# Substitutions in a minibinder against a Gallaecimonas surface antigen domain-containing protein

The target is a surface antigen domain-containing protein from Gallaecimonas, or possibly one domain of it.

Target sequence: MQPKTMTPQNQAICAQSLALTKALQRLASQGVQILAAETGNTRPVITVLRPGKKLACEAVSVSCRANGRLTNKKVARYGGCLVQWQEERA

Starting minibinder: SEQELRIFIIIATSLIKGMKKRGNSISEIKEIFEEILKFFKKEGVSPEIIEEYREAFRKAIKILKKIQN

Predicted starting complex, target first:
């Protein structure tokens, strides 16, 4: 019995879950190590240890103050998700 | 397939944690998961991947129930 229609919240979770699944499978097949994944307001965020060449070319640097510290990370769009990683040397 | 299961467990854990923070009950979380799987099936996700997701979700829910309660 499937009386429930897709609520807006459920639609967002389903769409993000599918995008996340596809992106993670593709990243894993490329040898990228996945550290974490989470859903967001609009698109999922994937945290990786080290990007591949393609992601590195598309990355933008994001500097933000969090908990009194400046953090420096790279963010790239990938398959409807955002992929992020930290630069050890900045 | 073992590395794929790890990926599915990462996803399942993230989804459950997010839904719990939003105030969803375990019953609601299971219902939303079934909606996700229906959507996956409609989008052509293979039955093998769907079954891996089911197992990953079951494990994640069991772990969550043991730790939180």
């Amino acid at each position: 019995m499937q009386p429930k229609t897709m609520t807006p919240q459920n639609q967002a979770i389903c769409a993000q879950s599918l995008a996340l699944t596809k992106a993670l499978q593709r990243l894993a097949s490329q040898g990228v190590q996945i550290l974490a994944a989470e859903t967001g307001n609009t698109r999922p965020v994937i945290t990786v240890l080290r990007p591949g060449k393609k992601l590195a070319c598309e990355a933008v640097s994001v500097s933000c103050r969090a908990n009194g510290r400046l953090t420096n990370k790279k963010v790239a769009r990938y398959g409807g998700c955002l992929v992020q990683w930290q630069e050890e040397r900045a | 397939s073992e590395q794929e299961l790890r990926i599915f467990i990462i996803i399942a854990t993230s989804l459950i944690k997010g839904m719990k923070k939003r105030g969803n009950s375990i019953s609601e979380i299971k219902e939303i998961f079934e909606e996700i799987l229906k959507f996956f099936k409609k989008e052509g996700v293979s039955p093998e991947i769907i079954e891996e997701y089911r197992e990953a979700f079951r494990k994640a829910i069991k772990i969550l129930k043991k730790i939180q309660n």

All structures and binding effects described here come from computer predictions, not from measurements.

## Round 1: F40H

F40H is predicted to strengthen binding greatly. In the binder's second helix, Phe40 rests against target Ser17 and Leu18. Histidine keeps both contacts and adds a hydrogen bond to Ser17, so a polar ring plausibly suits this spot, where a hydroxyl sits beside a hydrophobic side chain.

The first helix adjusts too: binder Phe8 and Ile11 reach target Thr21 and binder Ile10 reaches target Ile34, while binder Ser14 loses its hydrogen bond to the backbone of target Ala37. This variant becomes the current lead.

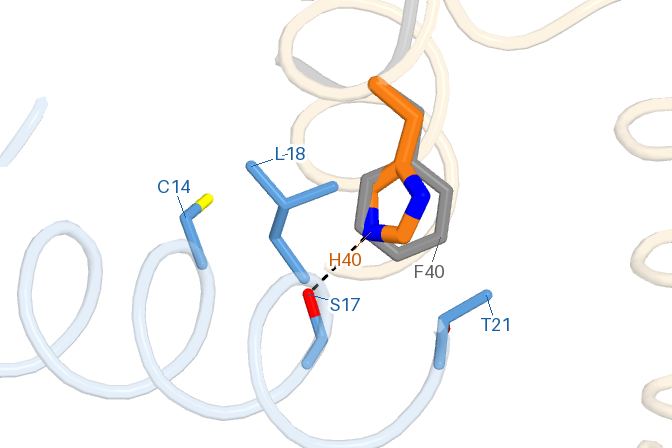
F40H beside target Cys14, Ser17, Leu18 and Thr21, with the old side chain in gray, the new one in orange and target residues in blue. Here and below, any dashes link polar atoms that lie close in one sampled model; some don't hold up in repeat predictions, and the text doesn't count them.

## Round 2: E4A+Y53F

E4A+Y53F scores above the current lead, and both substitutions are carried forward. Binder position 4, in the first helix, has no consistent target contact before or after. In the third helix, Tyr53 gives up its hydrogen bond to target Thr21, and phenylalanine only grazes target Ser17 and Thr21. The contacts do not explain the gain. Alanine's preference for helices could contribute, but neither substitution is tested alone.

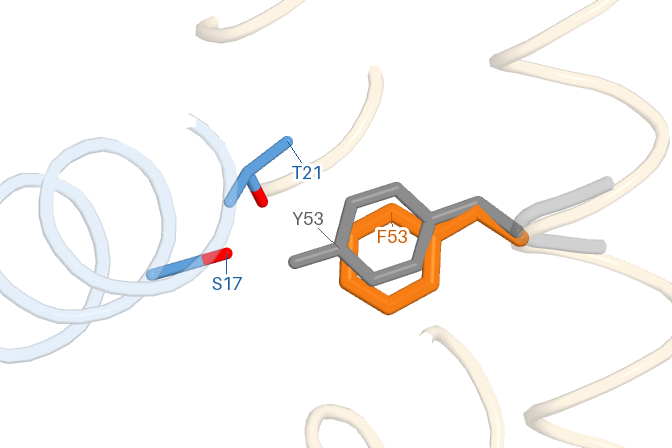
Y53F with target Ser17 and Thr21.

## Round 3: F39Y

Predicted affinity is essentially unchanged by F39Y. Either ring at this second-helix position lies against target Cys14 and Leu18. The added hydroxyl finds no hydrogen-bonding partner on the target, which may be why it makes little difference. The current lead keeps Phe39.

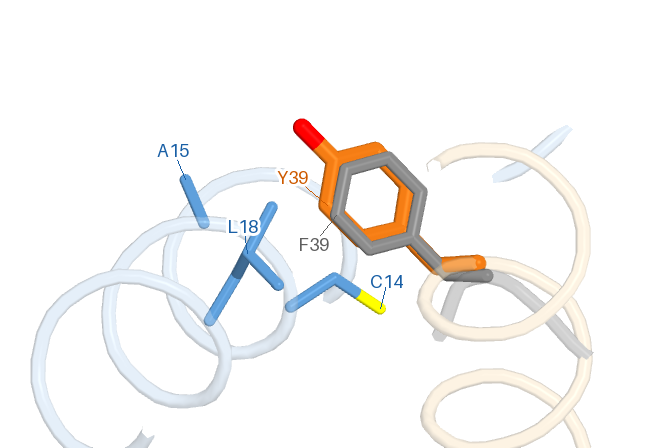
F39Y next to target Cys14, Ala15 and Leu18.

## Round 4: I11V+F39Y

I11V+F39Y is predicted to be tolerated, without an advantage, and is not kept. Binder Ile11, in the first helix, spans target Leu20, Thr21 and Leu24, whereas the shorter valine reaches only Leu20. Its neighbors may compensate, since binder Ile10 picks up target Leu24 and binder Ile7 picks up target Gln25. Meanwhile, binder Tyr39 adds a contact with target Ala15, and binder Arg22 stops leaning on target Gln9.

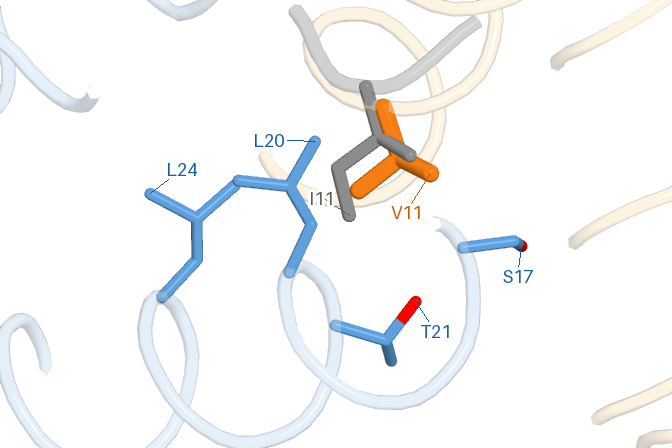
I11V among target Ser17, Leu20, Thr21 and Leu24.

## Round 5: E35K+I36L

E35K+I36L scores far below the current lead and is discarded. Both positions are in the binder's second helix. Glu35 only brushes target Met6 and Cys14, while lysine settles against Met6. Leu36 keeps isoleucine's contact with target Cys14 and adds Ser17.

The losses appear in the first helix: binder Ile11 leaves target Thr21, binder Ser14 leaves target Ala37, and binder Arg22 loses its hydrogen bond to the target Gln9 backbone. Leucine's different branching may shift how the helices sit, though the pair does not isolate a cause.

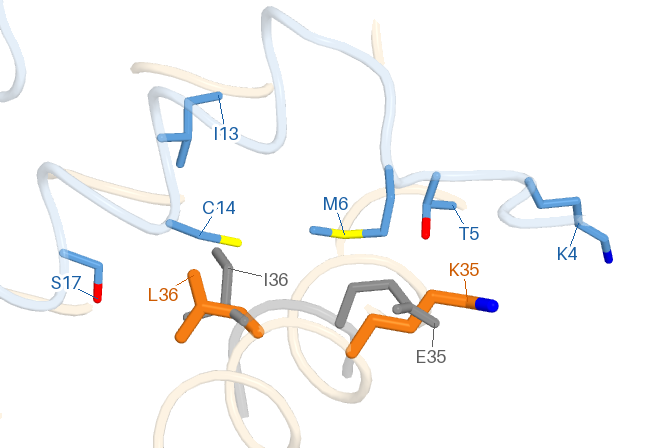
E35K+I36L with target residues including Met6, Ile13, Cys14 and Ser17.

## Round 6: F8T+I11S

With F8T+I11S, predicted affinity decreases sharply. In the binder's first helix, Phe8 covers target Thr21, but threonine makes no lasting contact. Serine at position 11 retains target Leu20 and loses Thr21 and Leu24. The hydrogen bond from binder His40 to target Ser17 also disappears.

Two small polar side chains probably leave this largely hydrophobic patch poorly covered, despite new contacts from binder Gln3 to target Ala28 and binder Glu35 to target Met6. Neither substitution is kept.

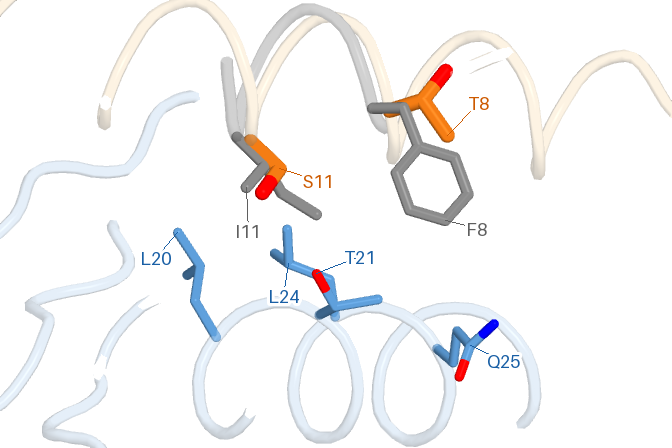
F8T+I11S facing target Leu20, Thr21, Leu24 and Gln25.

## Round 7: I32V+E35Q

I32V+E35Q is predicted to impair binding severely, so the current lead stands. In the second helix, Val32 still touches target Asn10 as isoleucine does, and Gln35 makes firmer contact with target Met6.

Elsewhere, binder Leu15 loses target Ile13, and binder Arg22 loses its hydrogen bonds to target Gln9 and Asn10. Binder Ile36 gains target Ser17, and binder His40 bonds to target Thr21. Trimming Ile32 might loosen the local packing, but the contacts give no clear reason for so large a drop.

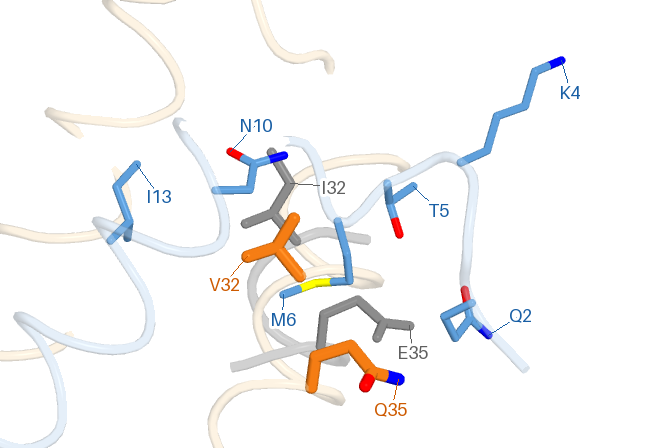
I32V+E35Q near target residues including Met6, Asn10 and Ile13.

## Round 8: S14A+E35K+F39V

S14A+E35K+F39V is predicted to improve binding, and all three substitutions enter the current lead. In the first helix, Ala14 sits against the target's strand residues Ala37 and Glu38, as serine does. Serine's hydroxyl has no target hydrogen bond by this stage, so a small, nonpolar helix former may fit better.

In the second helix, Lys35 gains a firmer hold on target Met6, and Val39 preserves the contacts with target Cys14 and Leu18. No single substitution can take the credit. Still, E35K can evidently belong to an improved design, which casts more suspicion on I36L in round 5.

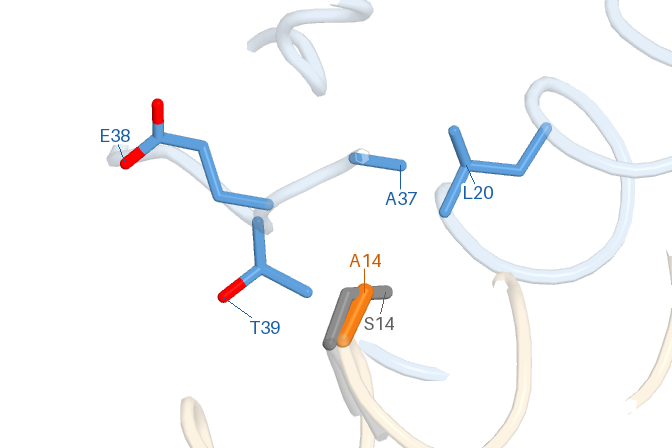
S14A with target Leu20, Ala37, Glu38 and Thr39.

## Round 9: L15F+G18V

L15F+G18V is predicted to be highly damaging and is dropped. In the current lead's first helix, Leu15 nestles against target Ile13 and Ser17, and Gly18 lies just within reach of target Thr39. The variant cannot be placed reliably on the target, so its contacts are unknown. Both substitutions add bulk, making crowding a reasonable guess.

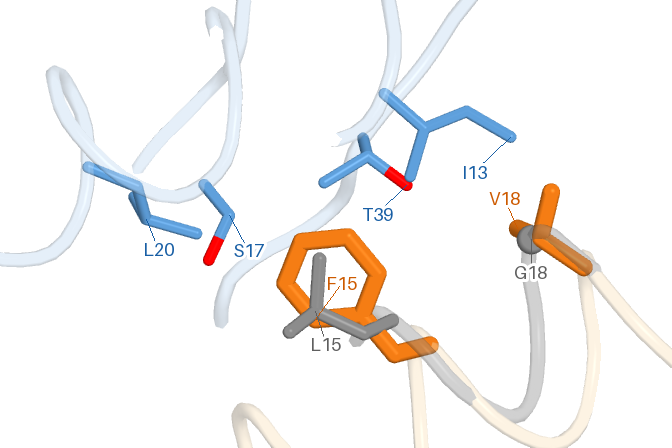
L15F+G18V with target Ile13, Ser17, Leu20 and Thr39.

## Round 10: R22H

R22H scores about level with the current lead and is not adopted. Arg22, in the binder's first helix, touches target Gln9 and hydrogen-bonds to its backbone and to target Asn10. Histidine loses those bonds and rests on target Gln9 and Ile13.

Binder Asn24 now bonds to target Asn10, possibly compensating. Among other shifts, binder His40 switches its hydrogen bond from target Ser17 to Thr21. The polar contacts seem to have more than one workable arrangement.

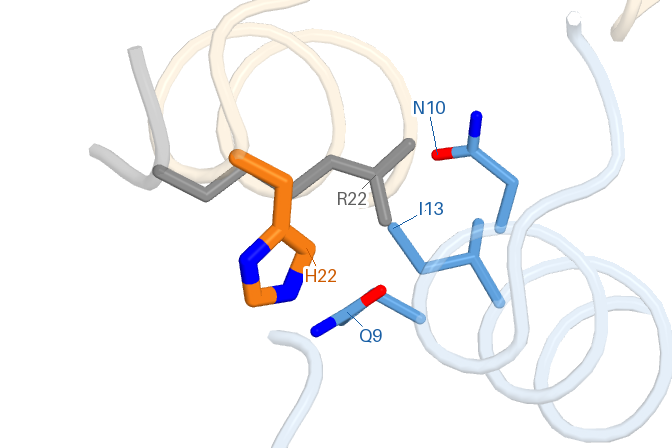
R22H beside target Gln9, Asn10 and Ile13.

## Round 11: I10Y+I11N+R22Y

Predicted affinity decreases steeply with I10Y+I11N+R22Y, and the set is rejected. In the current lead, binder Ile10 covers target Ile34, Ala36 and Ala37, binder Ile11 covers target Leu20, Thr21 and Leu24, and binder Arg22 bonds to target Gln9 and Asn10.

No dependable bound structure emerges for the variant. A bulky ring at 10 and a polar amide at 11 could both disrupt hydrophobic packing, but their effects cannot be separated from each other or from R22Y.

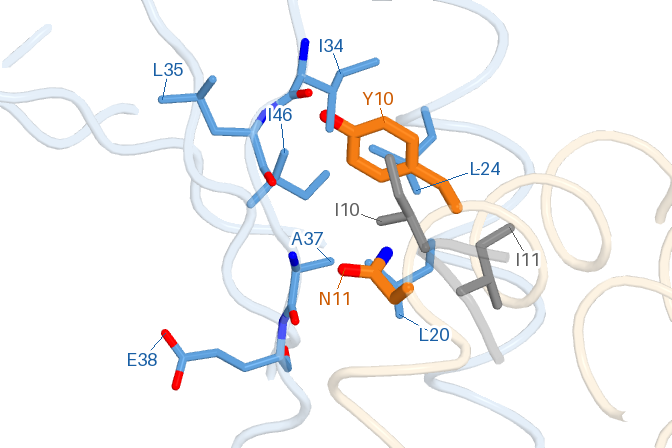
I10Y+I11N laid onto the earlier design's pose, with target residues including Leu20, Leu24, Ile34 and Ala37.

## Round 12: A14G+V39Q

A14G+V39Q is predicted to weaken binding substantially. Without its methyl group, binder position 14 goes from resting on target Ala37 and Glu38 to merely skimming them and Thr39. Binder Gln39 keeps target Cys14 but loses Leu18. Binder Leu15 also parts from target Ile13, which binder Arg22 now touches in place of its hydrogen bonds.

Lost nonpolar contact and glycine's tendency to destabilize helices are both plausible causes. The current lead retains Ala14 and Val39.

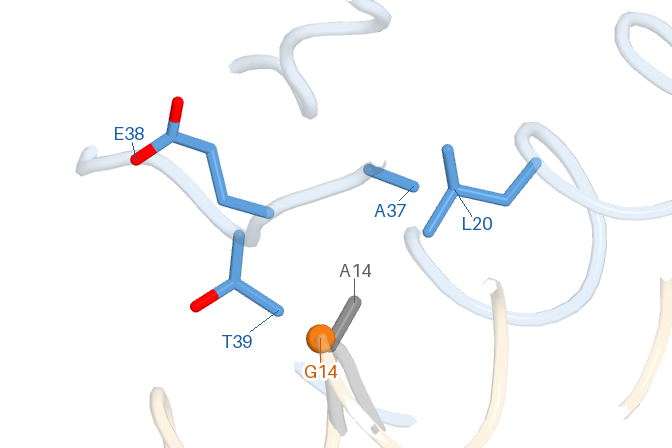
A14G opposite target Leu20, Ala37, Glu38 and Thr39.

## Round 13: I7T

I7T is predicted to be tolerated, with no real gain. Ile7, early in the binder's first helix, contacts target Leu24 and Ala28, while threonine holds only Leu24. Threonine keeps a branched shape and a methyl group, which may be enough here, and the Ala28 contact appears dispensable. Ile7 stays in the current lead.

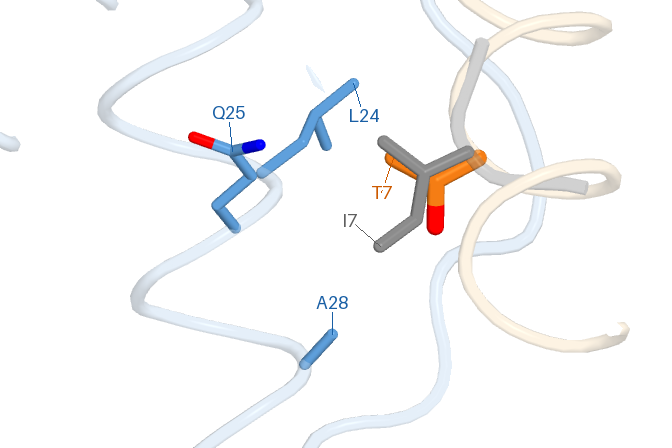
I7T alongside target Leu24, Gln25 and Ala28.

## Round 14: Q3E+R22L

Q3E+R22L leaves predicted affinity about where it is and is not carried forward. Binder position 3 makes only glancing contact with target Ala28 as either residue. Binder Leu22 exchanges arginine's hydrogen bonds for packing against target Gln9 and Ile13, and binder Asn24 again bonds to target Asn10.

Binder Leu15 and Ile36 both lose target Ile13, so the packing is partly redistributed. Together with round 10, this suggests that arginine's hydrogen bonds are replaceable.

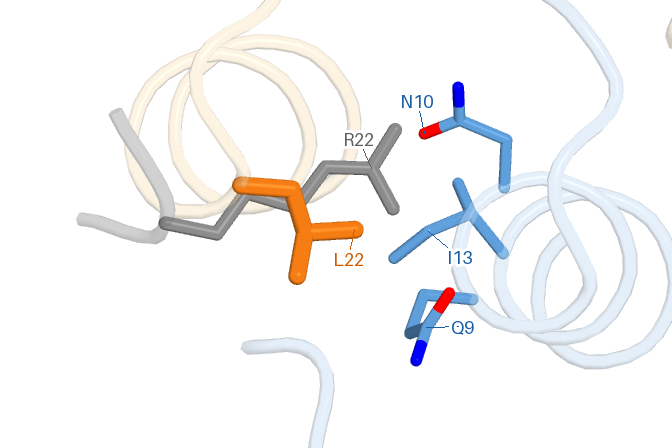
R22L with target Gln9, Asn10 and Ile13.

## Round 15: I11L+A14L

I11L+A14L scores far below the current lead and is set aside. Binder Ile11 normally fits against target Leu20, Thr21 and Leu24, with binder Ala14 close to target Ala37 and Glu38. The variant's placement is too uncertain to read contacts from. Leucine may be too large for the space alanine occupies beside the strand, although altered branching at 11 could also matter.

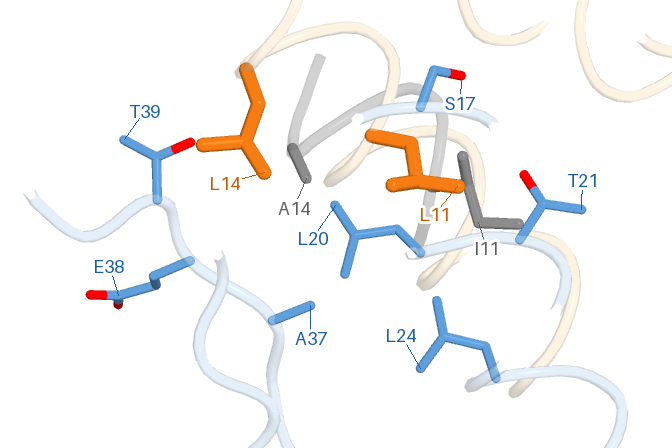
I11L+A14L with target residues including Leu20, Thr21, Leu24, Ala37 and Glu38.

## Round 16: G18S

G18S is predicted to have little effect on binding. Where binder Gly18 hardly reaches target Thr39, serine both touches it and forms a hydrogen bond. Binder Glu43 gains a salt bridge to target Lys22, and binder His40 trades its bond to target Ser17 for one to Thr21.

However, binder Val39 loses target Leu18, and binder Ile36 moves from target Ile13 to Ser17. The new polar contacts may only offset lost packing and the cost of shedding water. Gly18 is retained.

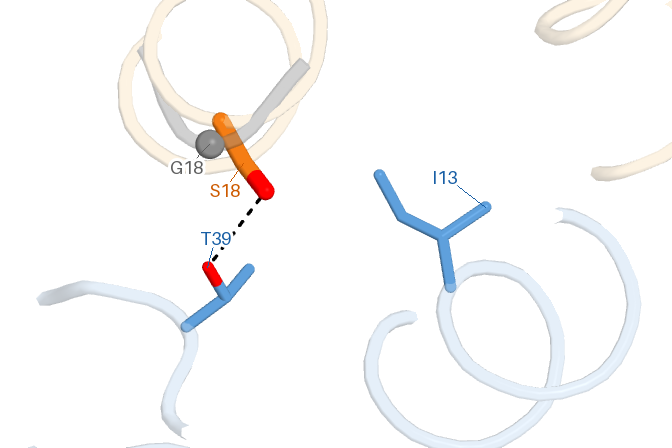
G18S near target Ile13 and Thr39.

## Round 17: R6P+V39I

R6P+V39I scores on a par with the current lead, which is unchanged. Binder position 6 has no persistent target contact either way, and binder Ile39 meets target Cys14 and Leu18 just as valine does. Binder Arg22 redirects its hydrogen bonds to target Thr39 and the Gly40 backbone. Proline usually disrupts helices, so its tolerance here may reflect a location near the start of the first helix.

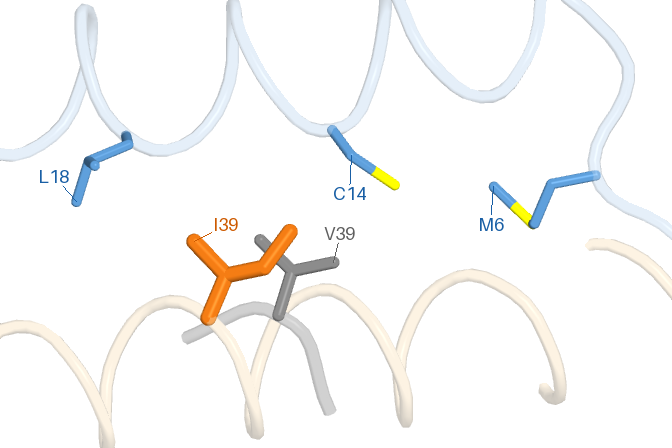
V39I with target Met6, Cys14 and Leu18.

## Round 18: F8Y+I11V

F8Y+I11V is predicted to be roughly neutral and is not kept. Binder Tyr8 preserves the ring's contact with target Thr21. Binder Val11 keeps only target Leu20, and as in round 4, binder Ile10 picks up target Leu24 and binder Ile7 reaches target Gln25. Compared with round 6, this suggests that positions 8 and 11 can vary if they keep their aromatic and hydrophobic character.

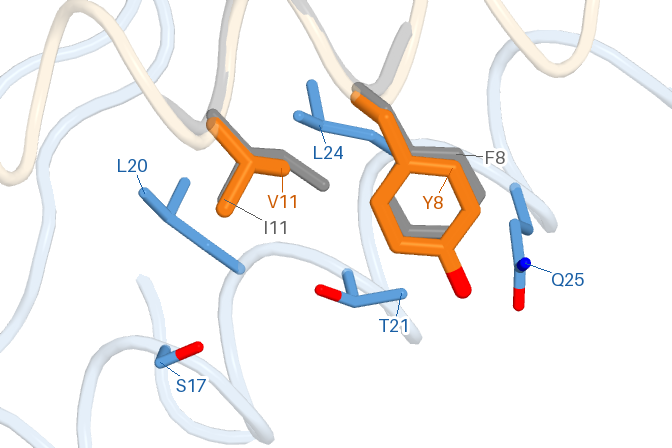
F8Y+I11V with target Ser17, Leu20, Thr21, Leu24 and Gln25.

## What this target wants from a binder

The best design is the one from round 8, carrying E4A+S14A+E35K+F39V+F40H+Y53F. It scores far above the starting minibinder, and its interface is predicted with confidence.

Final sequence: SEQALRIFIIIATALIKGMKKRGNSISEIKEIFEKILKVHKKEGVSPEIIEEFREAFRKAIKILKKIQN

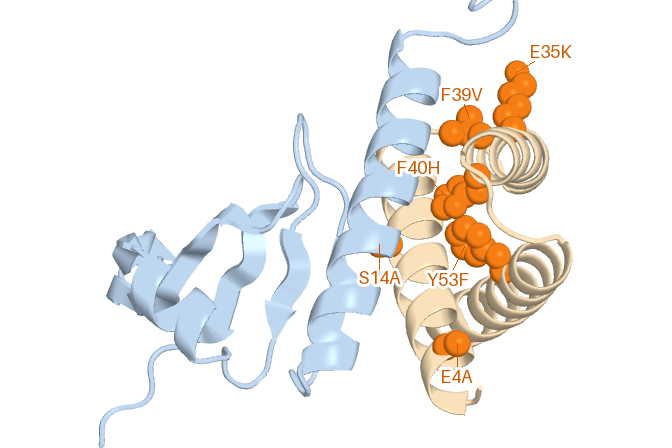
The whole final complex, with the target in pale blue, the binder in pale orange and side chains that differ from the start as orange spheres.

The predictions favor a mostly hydrophobic face built from two binder helices. On the first, Ile7, Phe8 and Ile11 cover the target helix from Leu20 to Ala28. Binder Ile10 and Ala14 meet the target stretch from Ile34 to Glu38, and binder Leu15 and Met19 cover target Ile13. Threonine at 7, tyrosine at 8 and valine at 11 are tolerated, while position 14 seems best served by a small side chain.

On the second helix, the clearest preference is for His40, a polar ring that can pack on target Leu18 and bond to target Ser17 or Thr21. The predictions also favor keeping binder Ile32 and Ile36 against target Asn10, Ile13 and Cys14, with binder Lys35 accommodated beside target Met6. Binder position 39 accepts aromatic or branched hydrophobic residues, and position 22, back on the first helix, accepts arginine, histidine or leucine.

The predictions disfavor small or polar replacements at binder positions 8 and 11 together, large additions of bulk around 10, 14, 15 and 18, glycine at 14 paired with glutamine at 39, and reshaping the isoleucines at 32 and 36. These warnings all come from combined substitutions, so the blame on any one position remains an inference.